# Side-chain swaps in a minibinder for a bacterial cupin

The target was a bacterial cupin type-2 domain-containing protein.

Target sequence: MIRKVSLCDTPADHRRGGTINLLLSPRSVGATSGFMGVGRLEPGEYVIEHYHPYSEEFVYVVEGELHVRAESQELTLRADDSLLIPVGVRHRFENRGDVPARVVFHNGPLAPRPDLGHVDVEEPLTEGPPPQVGGPVRETGGVR

Starting binder sequence: SEAEYEGMSPEEKERFQQETMSKLLTLLNAAVIGGDTSPESMAEIARLFSQLDDESRELALEALAWKLEKAAQR

Predicted starting complex, target first:
Amino acid sequence: MIRKVSLCDTPADHRRGGTINLLLSPRSVGATSGFMGVGRLEPGEYVIEHYHPYSEEFVYVVEGELHVRAESQELTLRADDSLLIPVGVRHRFENRGDVPARVVFHNGPLAPRPDLGHVDVEEPLTEGPPPQVGGPVRETGGVR
Amino acid sequence: SEAEYEGMSPEEKERFQQETMSKLLTLLNAAVIGGDTSPESMAEIARLFSQLDDESRELALEALAWKLEKAAQR
């Protein structure tokens, strides 16, 4: 069965910067090959440096501009630009422009477990658990 | 090669394991969910699995089990 997910029906995450909504994932729609979401950065906002140990990240800028630092490279994406961030490459996103930036991202394959899909290199902007992105979601019914 | 791997730094070995796992997970999804069981795909799966260390093999087997579960539900 094919299911639609609308942005307004998803929780917003601010812990790593900006506003990040995970839209399509194993949890939301039973995805098996990856996850997809959107980000919004107001001018001056940034997503802290991180990497995905098992997944590539496909980035497409819908609106505004996005400064990307990936390892030793820096570049600016504008509306309709895209970028592939290879597996394990550390990267940081920043809106150095003067209008909001809107970004679509897709990561694949899924990490082997949700807690292994994302590794922060900087301290998170707010306290909270690591993002549960990538990897299969399993019911933990074991007796302890 | 094994000689090349053993000569890597700990960080390079971790990166190699992660990249190998990423490739393996992609092929496992195509084989188990997508039905791509060609001899070429199976051989590459076997090759990539043989390159994983023990901890990564356990993770790969867990991911495989999950994918098999999903395939059985379809």

All structures and binding effects described here came from calculation rather than experiment.

## Trial 1: R to M at position 15, N to H at position 29

Swapping binder residues R15 for M and N29 for H lowered predicted affinity. Both sat in helix 2. R15 had grazed target V87, G88 and V89, whereas methionine found no lasting contact. H29 still lay against target T32 and S33 but lacked asparagine's hydrogen bond to T32, and binder I33 lost contact with that threonine. The starting design remained the parent sequence.

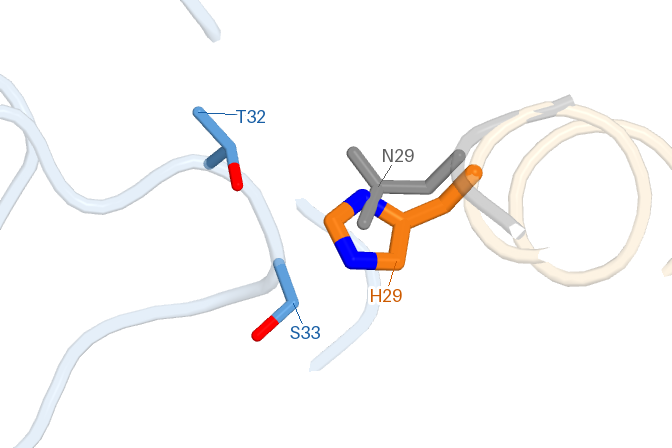
N to H at position 29 is shown by target T32 and S33, with the old side chain gray, the new one orange and target residues blue. In every panel, a dashed line is a polar contact in that particular model; the discussion ignores those that don't recur across predictions.

## Trial 2: E to R at position 19

Replacing E19 with R in helix 2 was predicted to improve binding. Glutamate had made no consistent contact, while arginine just reached target V87. So light a touch explained little, although arginine's length and hydrogen-bond donors may have suited this spot. The variant became the parent sequence.

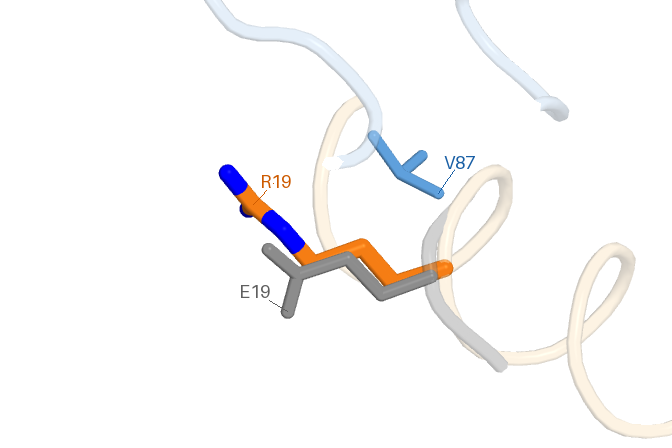
E to R at position 19 is shown with target V87.

## Trial 3: L to A at positions 25 and 59, E to D at position 62

Predicted affinity fell sharply with alanines at 25 and 59 and aspartate at 62, and the complex could not be modelled reliably. L25 in helix 2 had rested on target P109 and P112, and L59 in helix 4 on target P112, R113 and L116. E62, also in helix 4, had only brushed target R113 and R138. Shortening the leucines probably removed nonpolar cover from the proline rings, although the individual effects could not be separated.

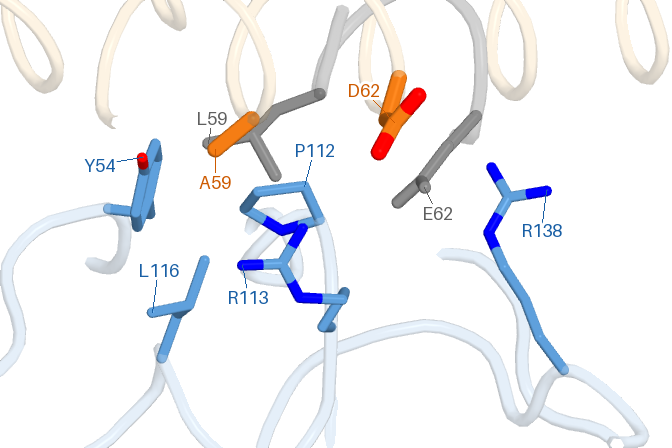
L to A at position 59 and E to D at position 62 appear with target Y54, P112, R113, L116 and R138.

## Trial 4: W to E at position 66, E to G at position 69, K to A at position 70

Introducing E66, G69 and A70 into helix 4 was strongly disfavored by the calculation. W66 had spread its broad ring across target P26, T32, L110 and P136. Glutamate offered instead a salt bridge to target R138, previously the partner of binder E69. G69 and A70 made no steady contacts, so K70's packing against target T32 was gone, as was binder K67's hydrogen bond to that residue's backbone. Binder R15 gained a salt bridge to target E71, but the new charge pairs apparently could not offset the losses.

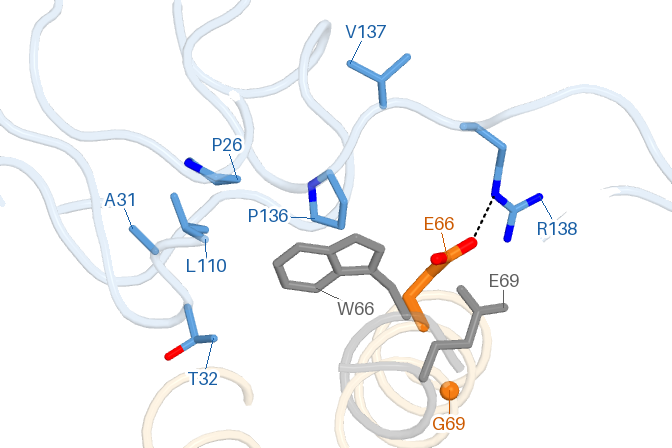
W to E at position 66 and E to G at position 69 appear with target residues including P26, T32, L110, P136 and R138.

## Trial 5: Q to E at position 18, R to M at position 19, M to F at position 21

The variant carrying E18, M19 and F21 was expected to be a much weaker binder, and its placement was uncertain. Q18 had leaned on target P53 and Y54, M21 on Y54, and R19 lightly on target V87. A new charge and a rigid ring beside the tyrosine may have fitted poorly, but no single swap could be blamed.

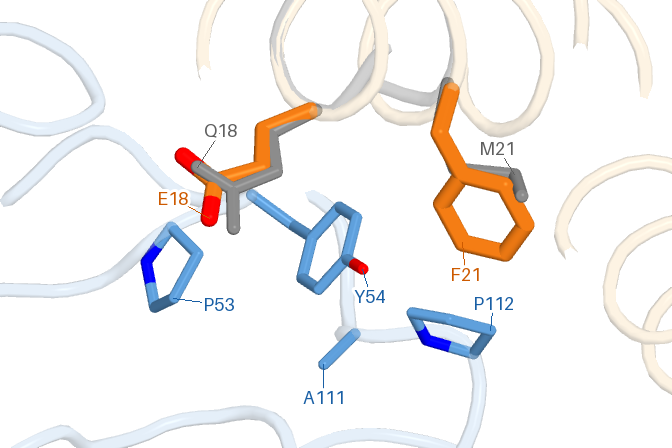
Q to E at position 18 and M to F at position 21 are laid onto the earlier pose, near target P53, Y54 and P112.

## Trial 6: E to L at position 62

Changing E62 to L left predicted affinity essentially unchanged. Glutamate's faint contacts with target R113 and R138 disappeared, leucine formed no stable replacement, and binder L59 lost touch with R113. The negative charge seemed dispensable despite the nearby arginines. The parent sequence kept E62.

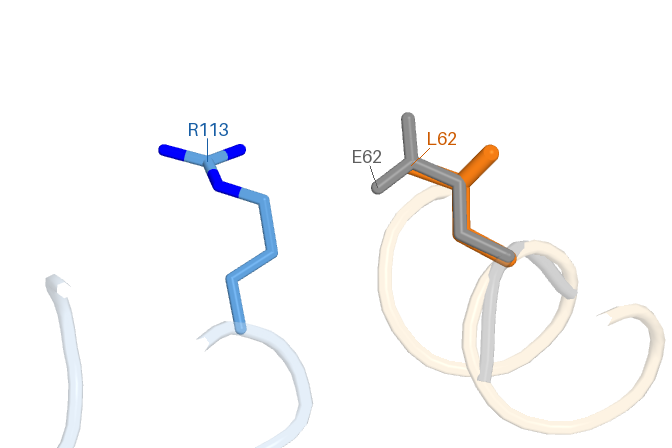
E to L at position 62 is shown with target R113.

## Trial 7: L to H at position 25

Exchanging L25 for H was predicted to impair binding severely, and no dependable binding mode emerged. A flat, polar imidazole was probably a poor substitute for leucine's branched hydrocarbon against target P109 and P112. This lone swap showed how sensitive the position was.

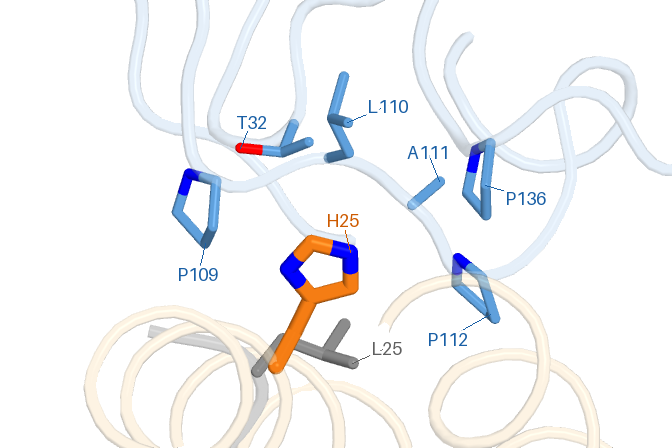
L to H at position 25 appears with target residues including P109, L110 and P112.

## Trial 8: L to M at position 59

With M in place of L59, predicted affinity decreased. Methionine met the same target residues, P112, R113 and L116, and binder M21 newly reached P112. However, binder A63 lost P112, and binder N29 lost both its packing and its hydrogen bond with target T32. The unbranched chain may have shifted how the helices sat, suggesting that shape mattered as well as hydrophobicity.

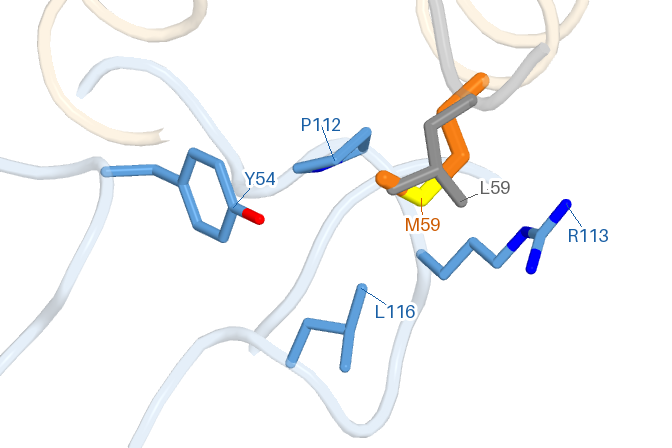
L to M at position 59 is shown with target Y54, P112, R113 and L116.

## Trial 9: L to E at position 59, A to V at position 63

The calculation heavily disfavored E59 combined with V63. Glutamate traded leucine's packing on target P112, R113 and L116 for a salt bridge to R113. Valine, a turn further along helix 4, kept alanine's contact with P112 and added target P136, while binder N29 and I33 both lost target T32. Charge on a largely nonpolar patch was a plausible cause, though valine's bulk could also have contributed.

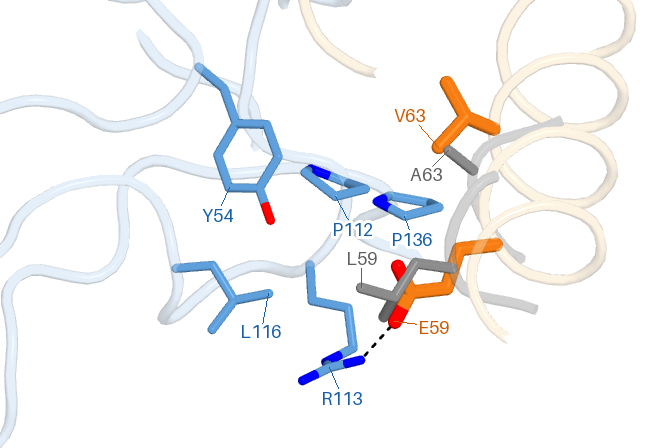
L to E at position 59 and A to V at position 63 appear with target residues including P112, R113, L116 and P136.

## Trial 10: R to F at position 19

Predicted affinity was lower when R19 became F. The ring packed on target V87, which arginine had merely skimmed, so the contacts did not account for the decline. With the earlier glutamate result, this hinted that a positive charge or hydrogen-bond donor suited the site.

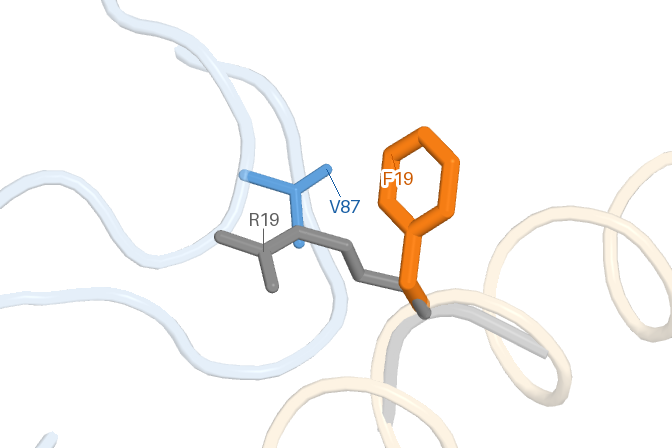
R to F at position 19 is shown with target V87.

## Trial 11: L to A at position 25, L to F at position 59, E to R at position 62

Combining A25, F59 and R62 produced a large drop in predicted affinity and no trustworthy model of the complex. Alanine shortened the side chain facing target P109 and P112, phenylalanine enlarged the one facing P112 and L116, and arginine brought positive charge near target R113 and R138. Any of these could have been responsible.

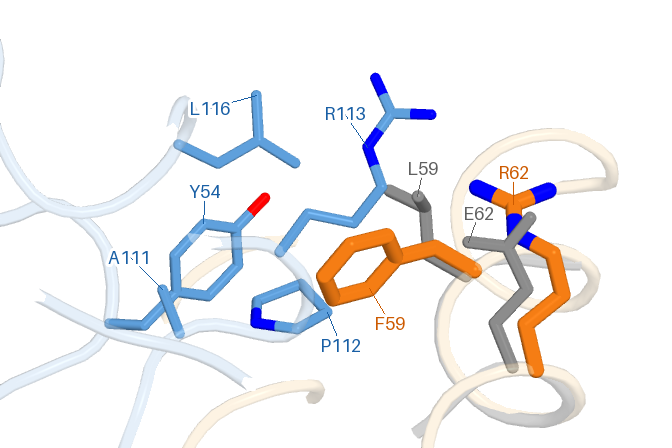
L to F at position 59 and E to R at position 62 are superimposed on the earlier pose, near target P112, R113 and L116.

## Trial 12: R to L at position 15, E to L at position 62

Leucines at 15 and 62 together increased predicted affinity. R15 had no steady contact in the parent sequence, whereas L15 lightly touched target V87 and G88. L62 went beyond glutamate's glancing contacts, packing on target R113 as binder L59 let go of it, and forming a backbone hydrogen bond to target R138. Because L62 alone had been neutral, the gain appeared to need L15, by itself or in partnership. Both swaps entered the parent sequence.

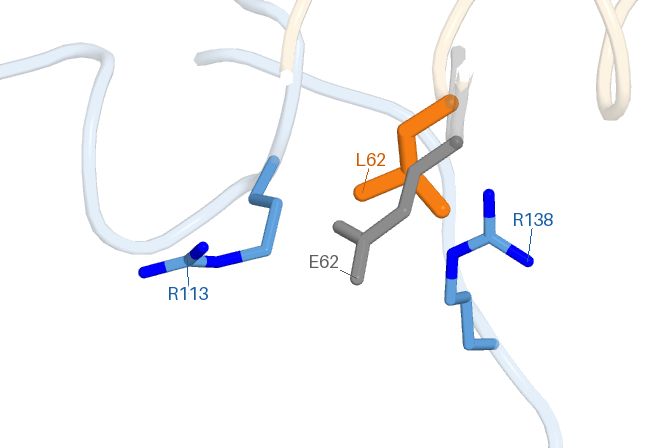
E to L at position 62 is shown with target R113 and R138.

## Trial 13: S to I at position 22

Substituting I for S22 in helix 2 made predicted affinity much lower. Serine had nestled against target Y54 and hydrogen-bonded to its backbone. Isoleucine touched target Y54, V87 and P109 but could not make that bond. Binder Q18 also lost target P53, and binder R19 lost its packing on V87 and a hydrogen bond it had by then formed to that residue's backbone. The bulkier side chain probably pushed its neighbors away.

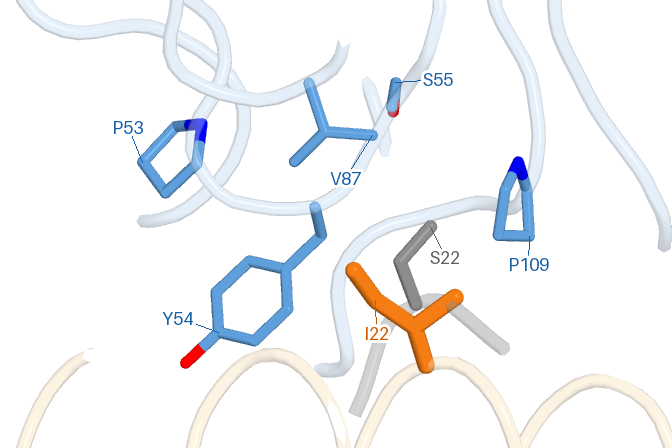
S to I at position 22 appears with target residues including P53, Y54, V87 and P109.

## Trial 14: N to H at position 29

On its own, the swap of N29 for H was predicted to impair binding. As in the first trial, histidine stayed against target T32 and S33 without asparagine's hydrogen bond, and binder I33 lost T32. The ring's polar atoms were presumably misaligned in this setting.

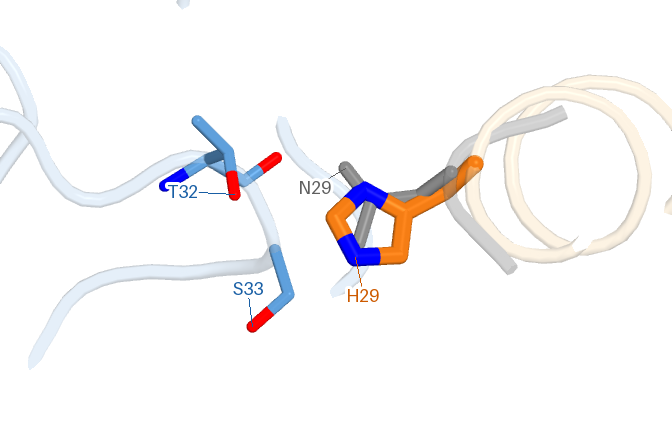
N to H at position 29 is shown with target T32 and S33.

## Trial 15: S to Q at position 22, L to R at position 25, L to V at position 62

A far weaker binder was expected from Q22, R25 and V62, and the calculation found no convincing docked arrangement. Glutamine enlarged the small residue bonded to target Y54, arginine put charge against target P109 and P112, and valine shortened the side chain resting on target R113. The first two swaps altered positions already shown to be sensitive, but their shares were unresolved.

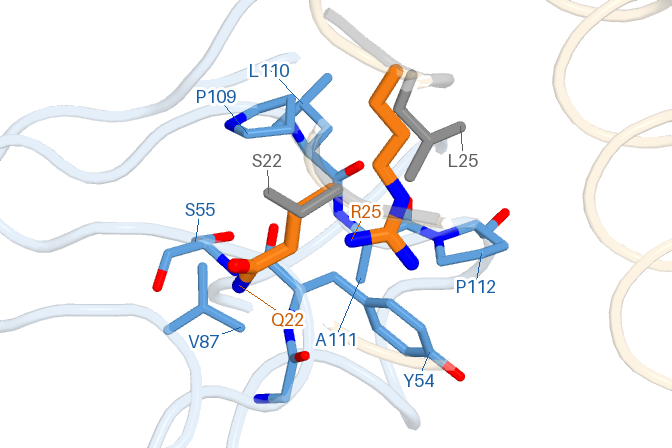
S to Q at position 22 and L to R at position 25 are overlaid on the earlier pose, near target Y54, V87, P109 and P112.

## Trial 16: N to H at position 29, K to Y at position 67, R to Q at position 74

Predicted affinity was higher with H29, Y67 and Q74 together. This time histidine preserved the hydrogen bond to target T32 along with the packing on T32 and S33, although binder I33 again lost T32. Y67 in helix 4 only grazed T32, whose backbone lysine had hydrogen-bonded. The terminal Q74 gave up arginine's slight contacts with target G30 and T32. Since H29 alone had been disfavored, one or both companion swaps likely supplied the gain, perhaps by letting the histidine align. All three were retained.

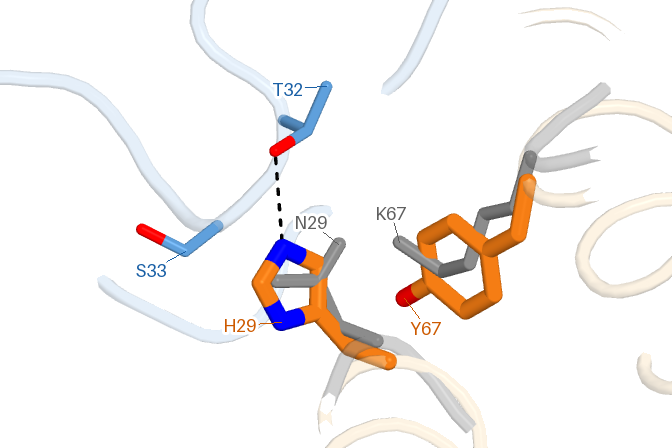
N to H at position 29 and K to Y at position 67 appear with target T32 and S33.

## The resulting design

The last variant was the best overall, with a confidently modelled interface and far higher predicted affinity than the start. It carried L15, R19, H29, L62, Y67 and Q74.

Final binder sequence: SEAEYEGMSPEEKELFQQRTMSKLLTLLHAAVIGGDTSPESMAEIARLFSQLDDESRELALLALAWYLEKAAQQ

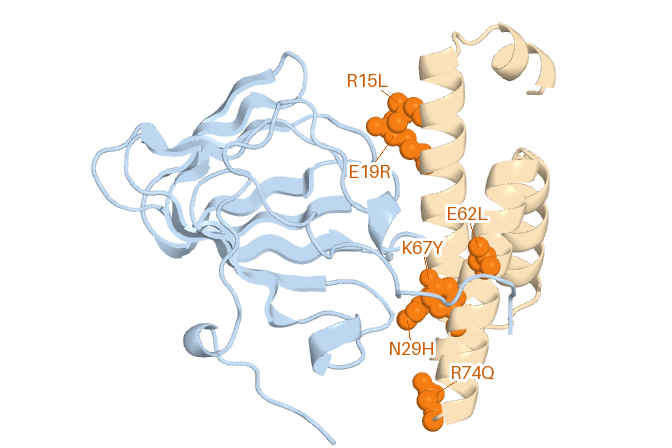
The whole final complex is shown with the target pale blue, the binder pale orange and the side chains that differ from the start as orange spheres.

## What the predictions favored

The predictions favored nonpolar packing from helices 2 and 4 against the target's proline-rich surface. Binder L25 covered P109 and P112, L59 met P112 and L116 with A63 alongside, and W66 spanned P26, T32, L110 and P136. L62, favored in company with L15, ended up against target R138 and V143.

Polar side chains were preferred where they could hydrogen-bond: a small serine at 22 to the backbone of target Y54, arginine at 19 to the backbone of target V87, and asparagine at 29 to target T32, or histidine there when accompanied by Y67 and Q74. Binder Q18 and M21 flanked target Y54, and K70 lay against target T32, though none was tested alone.

The calculations argued against bulk at 22, a polar ring at 25, methionine at 59 and phenylalanine at 19. They also disfavored variants that shrank the central leucines or traded packing at 59 or 66 for salt bridges.